A nanobody against a Clostridioides difficile aminotransferase-fold enzyme

The surface this nanobody covers is a patch of short strands and neighbouring loops, with aromatic side chains, exposed backbone and several acidic residues. It belongs to a pyridoxal phosphate-dependent enzyme of the aminotransferase class I/II fold from Clostridioides difficile.

Target sequence: MSQVQVIEFLKKYNLNEHIEKIRAEYKKRCLLMLDAMKKHFPEEAKYTEPDGGMFIWVELPESINVDDLLDKAIDAGVAYVSGESFFANNGPKNTMRLNYTTMSEEQIVKGVEILAEVIKKELNYACE

Starting nanobody: EVQLVESGGGLVQAGGSLRLSCVASGITISNRFLAWYRQPPGNERDWVATIMTGHPNYADSVKGRFTVSRDNAKNTLYLQMNSLEPEDTATYYCWDGNNNIWGQGTLVTVSS

The structures are models, and every effect on binding comes from a computed score for the interface, not from an experiment. Numbering runs sequentially along each chain, without an antibody numbering scheme. All substitutions are in the binder, and each variant is made from and compared with the reference, the best design so far.

Q: What does T50→L/M52→I/G97→M/N98→T, spanning CDR2 and CDR3, do to the starting design?

A: Computed binding goes down sharply, and the variant cannot be placed reliably. In the reference, binder T50 rests on target F87, and binder M52 lies against target K46 to T48 and W57 to E59. Binder G97 hydrogen-bonds through its backbone to target W57, while binder N98 bonds to target T48, M54 and F55. Disturbing this network is a plausible cause, but no single substitution can be blamed.

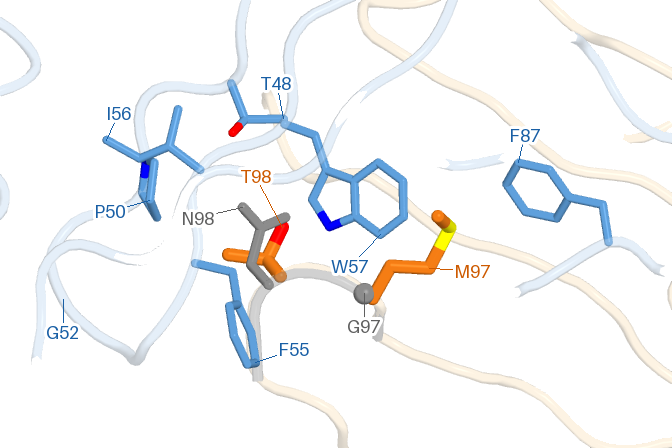
N98→T and G97→M laid onto the reference pose near target T48, F55 and W57, with old side chains gray, new ones orange and target residues blue. Only one of the repeated predictions is pictured each time, with dashes for its possible hydrogen bonds; a bond that most other predictions lack is treated as absent in the text.

Q: How does F33→W in CDR1 fare?

A: It scores far below the reference. Binder F33 packs against target W57, F87 and T95, whereas the tryptophan variant has no dependable pose. The larger ring system may be hard to accommodate between those residues.

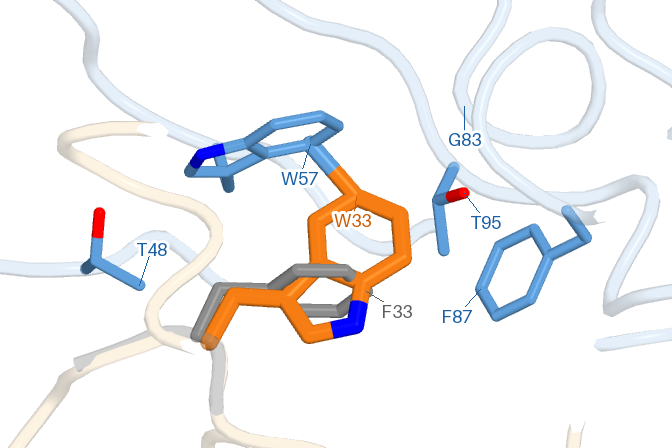
F33→W beside target W57, F87 and T95.

Q: And F33→Y at the same position?

A: Computed binding is essentially unchanged, so the reference stays. Tyrosine keeps the phenylalanine's packing and adds a hydrogen bond to target T95. That bond may only repay the cost of taking a hydroxyl out of water.

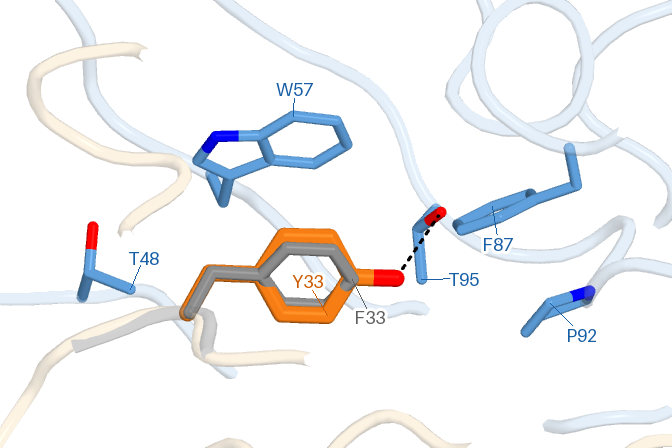
F33→Y with target W57, F87 and T95.

Q: What happens with R32→H in CDR1?

A: The modelled interaction gets stronger, and this variant becomes the reference. Arginine forms a salt bridge with target D51; histidine gives it up and leans on target P50. A compact ring against proline may be worth more here than an ion pair made by a long, flexible side chain.

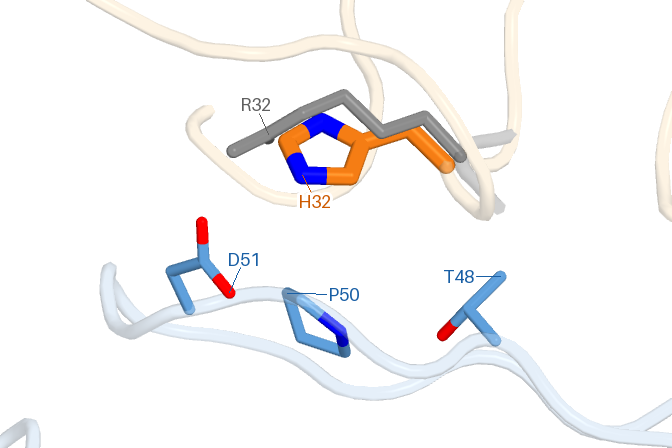
R32→H near target P50 and D51.

Q: What is the effect of T53→F in CDR2?

A: The variant scores below the reference. Threonine only grazes target Y47, while phenylalanine packs against target K46, Y47 and T48. However, binder M52 loses its contacts with target Y47 and V58, suggesting that the ring gains its place at a neighbour's expense.

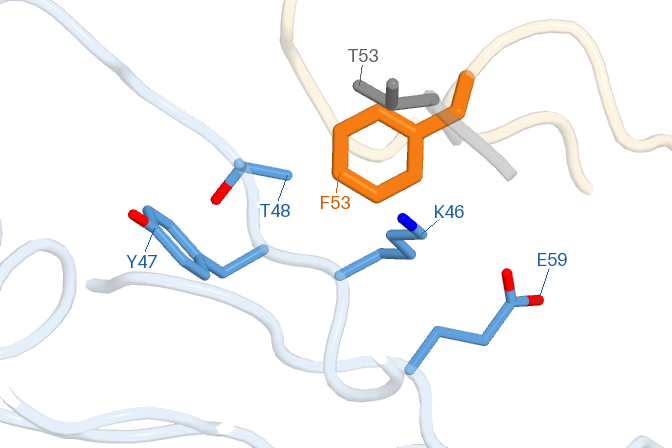
T53→F alongside target K46, Y47 and T48.

Q: How does N31→K in CDR1 compare?

A: Computed binding goes up, and K31 joins H32 in the reference. Both asparagine and lysine pack against target E49 and share a backbone-to-backbone hydrogen bond with it, and binder W47 actually loses contact with target N90. The contacts do not explain the gain, though a positive charge may suit this acidic neighbourhood.

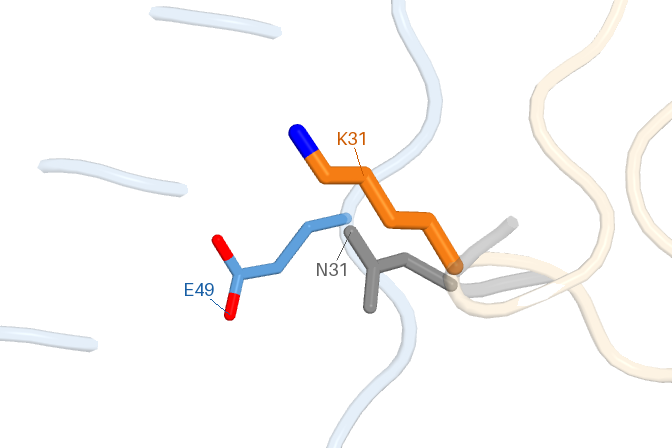
N31→K next to target E49.

Q: What comes of I29→L in CDR1?

A: The modelled interaction gets weaker. Neither residue touches the target consistently. Binder K31 even gains a salt bridge to target E49, and binder M52 a contact with target K46, so the contacts leave the loss unexplained. An effect on the loop's own shape is possible.

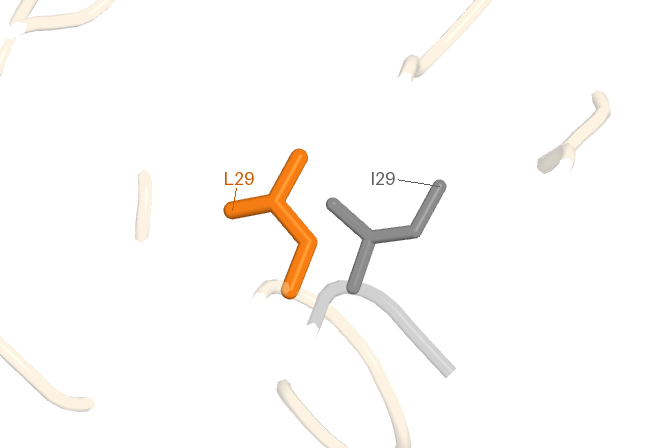
I29→L, with no target residue near enough to draw.

Q: What about T28→S in CDR1 with three CDR3 changes, together T28→S/G97→S/N99→G/N100→K?

A: This scores far below the reference and yields no trustworthy pose. Binder T28, N99 and N100 only skim the target in the reference, whereas G97 bonds to target W57. A side chain at binder position 97 might obstruct that close backbone approach, although the other substitutions could also be responsible.

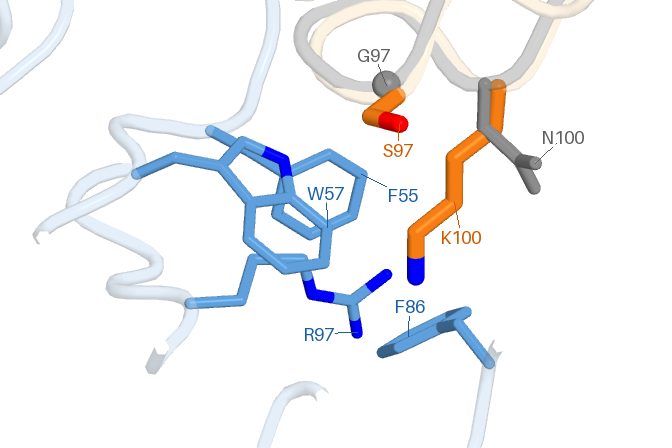
G97→S and N100→K laid onto the reference pose near target F55, W57, F86 and R97.

Q: How does K31→N/N57→M/G97→Y/N98→F, touching all three CDRs, turn out?

A: Computed binding falls steeply, again without a reliable pose. The variant undoes the favorable K31 and replaces binder N57, which rests on target P92. It also puts two bulky rings where CDR3 hydrogen-bonds to the target, and phenylalanine cannot make the side-chain bonds of binder N98. Their separate effects are unknown.

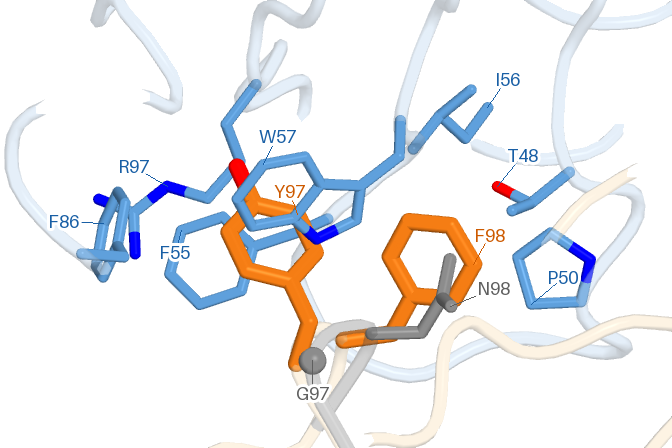
N98→F and G97→Y laid onto the reference pose near target T48, P50, F55 and W57.

Q: What does N57→L in CDR2 do alone?

A: The modelled interaction gets much weaker. Leucine packs against target P92 just as asparagine does, and binder T53 gains a contact with target K46 and a hydrogen bond to target E59. None of this accounts for the drop. One inference is that a purely hydrocarbon side chain sits poorly near target E59 and E62.

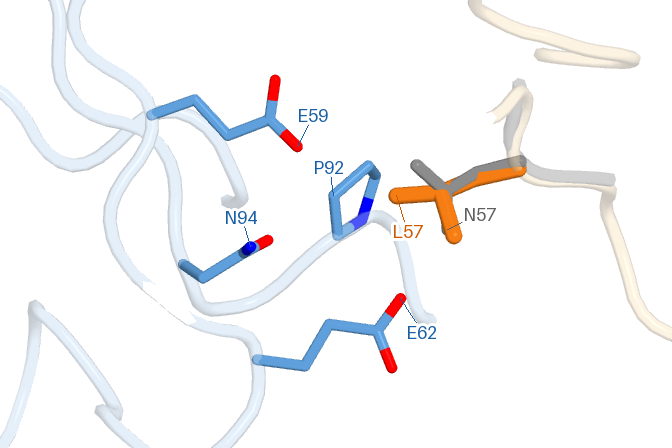
N57→L among target E59, E62, P92 and N94.

Q: What follows from T28→I/F33→L/N57→K/N100→D, spread over the three CDRs?

A: The variant scores above the reference, and all four substitutions are carried forward. Binder K57 keeps the contact with target P92 and adds a salt bridge to target E62. Binder L33 retains the packing on target W57 and F87, and binder D100 settles against target F55, which asparagine only brushed. Binder I28 makes no lasting contact. The salt bridge is an appealing explanation, but the credit belongs to the set.

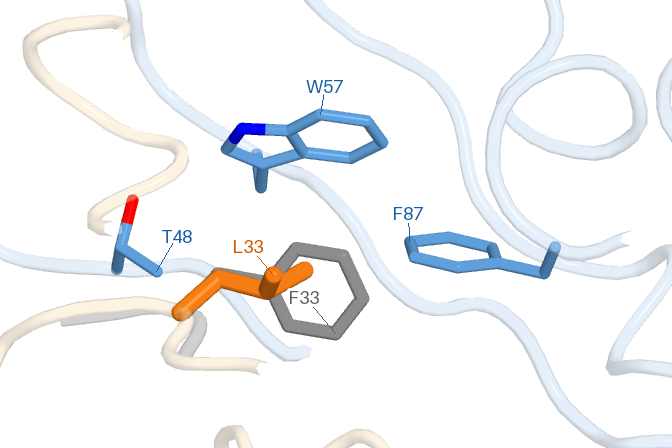
F33→L beside target T48, W57 and F87.

Q: How does G54→A in CDR2 perform?

A: It scores about level with the reference and is not kept. Glycine is marginally in touch with target E59, alanine makes no persistent contact, and binder D100 loses its packing on target F55. Neither contact seems to matter much.

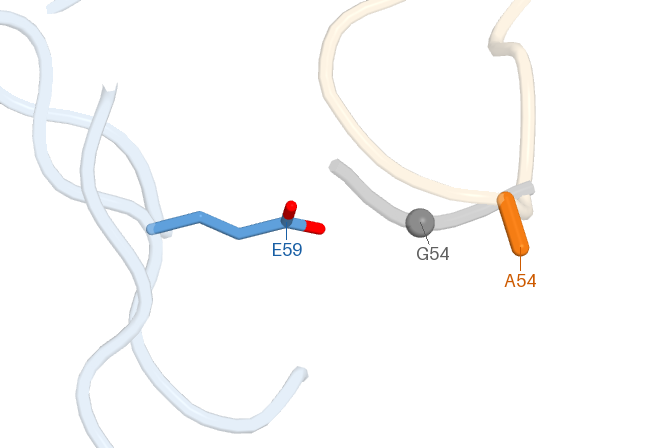
G54→A near target E59.

Q: And G54→T?

A: Computed binding again holds steady, leaving the reference in place. Threonine also finds no regular partner on the target, so this position appears to tolerate small side chains without profiting from them.

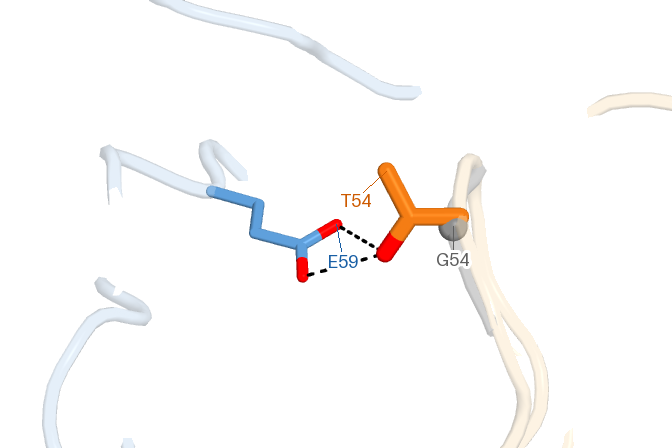
G54→T near target E59.

Q: What is the result of I29→L/K31→N/L33→Y/T53→N, in CDR1 and CDR2?

A: Computed binding goes down a long way. Binder Y33 adds packing on target T95, and binder K57 gains a salt bridge to target E59 and a hydrogen bond to target N94. Against that, N53 loses the threonine's hydrogen bond to target E59 and most of its contact with target K46. The set also repeats the unfavorable I29→L and reverses N31→K, so several costs may be adding up.

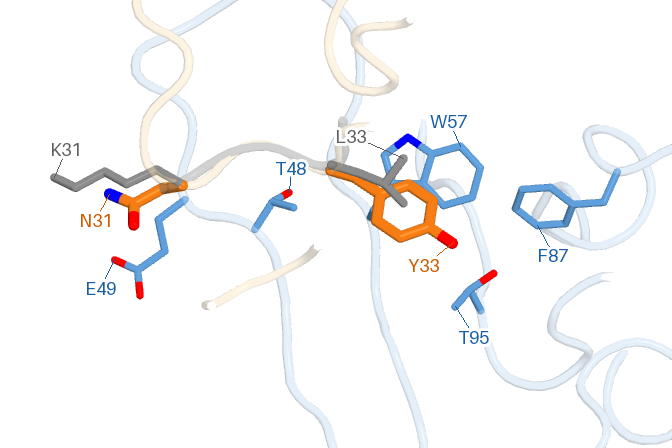
L33→Y and K31→N with target E49, W57, F87 and T95.

Q: Where does K31→H/T53→E/A59→Y/N99→E, across the three CDRs, land?

A: It scores far below the reference. Binder H31 keeps the contacts with target E49, binder Y59 packs against target N89, and binder E99 stays at the fringe. Binder E53 loses the threonine's contacts with target K46 and E59. Removing a lysine and adding two glutamates may be unfavorable against an acidic surface, though no substitution is isolated.

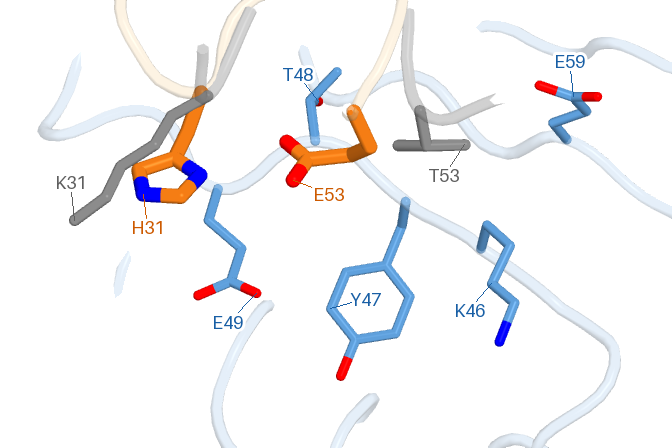
K31→H and T53→E near target K46, Y47, E49 and E59.

Q: What does K31→P/L33→W/M52→Y/T53→I, in CDR1 and CDR2, produce?

A: The modelled interaction becomes far weaker. Proline has no backbone NH, and the hydrogen bond to target E49 disappears. Binder Y52 bonds to target E59 but abandons the methionine's packing on target Y47, T48, W57 and V58. Binder I53 loses its position's bond to target E59, W33 reaches target T95, and binder W47 leaves target G91 and P92. Together, the substitutions seem to spoil the fit.

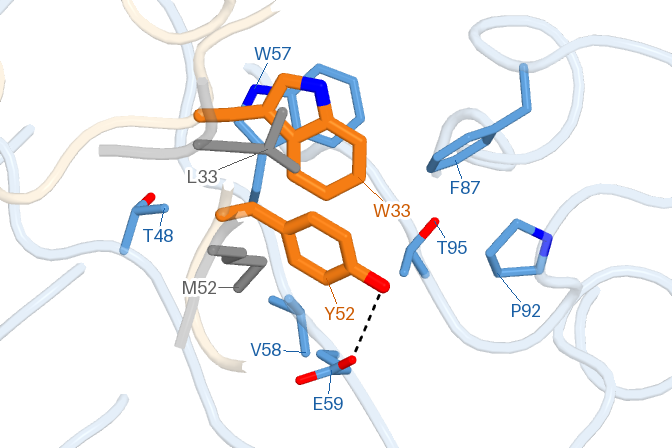
M52→Y and L33→W among target T48, W57, V58, E59, F87 and T95.

The best design overall carries T28→I/N31→K/R32→H/F33→L/N57→K/N100→D. It scores far above the start and has a confidently predicted interface.

Final nanobody: EVQLVESGGGLVQAGGSLRLSCVASGIIISKHLLAWYRQPPGNERDWVATIMTGHPKYADSVKGRFTVSRDNAKNTLYLQMNSLEPEDTATYYCWDGNNDIWGQGTLVTVSS

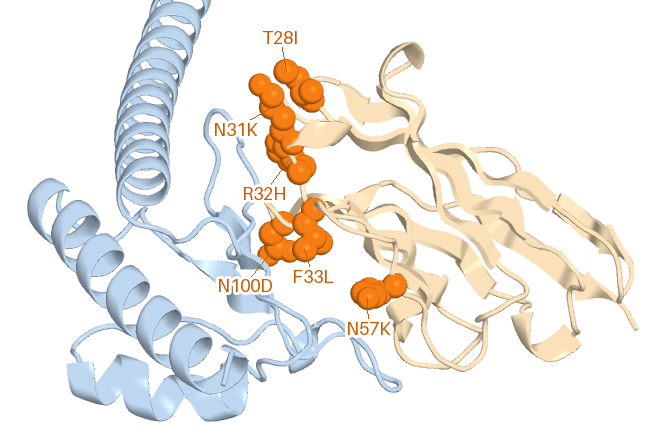
The whole final complex, with the target pale blue, the binder pale orange and side chains that differ from the start as orange spheres.

The predictions favor a binder that covers target W57, F86 and F87 with well-fitted hydrophobic side chains. Binder L33, W47, T50 and W95 do this, while binder Y37 hydrogen-bonds to the backbone of target F86. Position 33 accepts phenylalanine, tyrosine or, within a set, leucine. Flexible binder M52 spans target Y47, T48 and W57 to E59, and binder G97 and N98 supply hydrogen bonds to target T48, M54, F55 and W57. These three residues look worth keeping, although they are only ever changed in groups.

Around that core, the predictions favor binder K31 beside target E49, H32 against target P50 and the small, polar T53 near target E59. Binder K57 reaching target E62 fits too, with less direct evidence, and position 54 has some freedom. The substitutions to avoid are tryptophan at 33, phenylalanine at 53 and leucine at 29 or 57, and added negative charge at 53 or 99 deserves caution. On this surface, an extra contact or salt bridge does not by itself mean stronger predicted binding.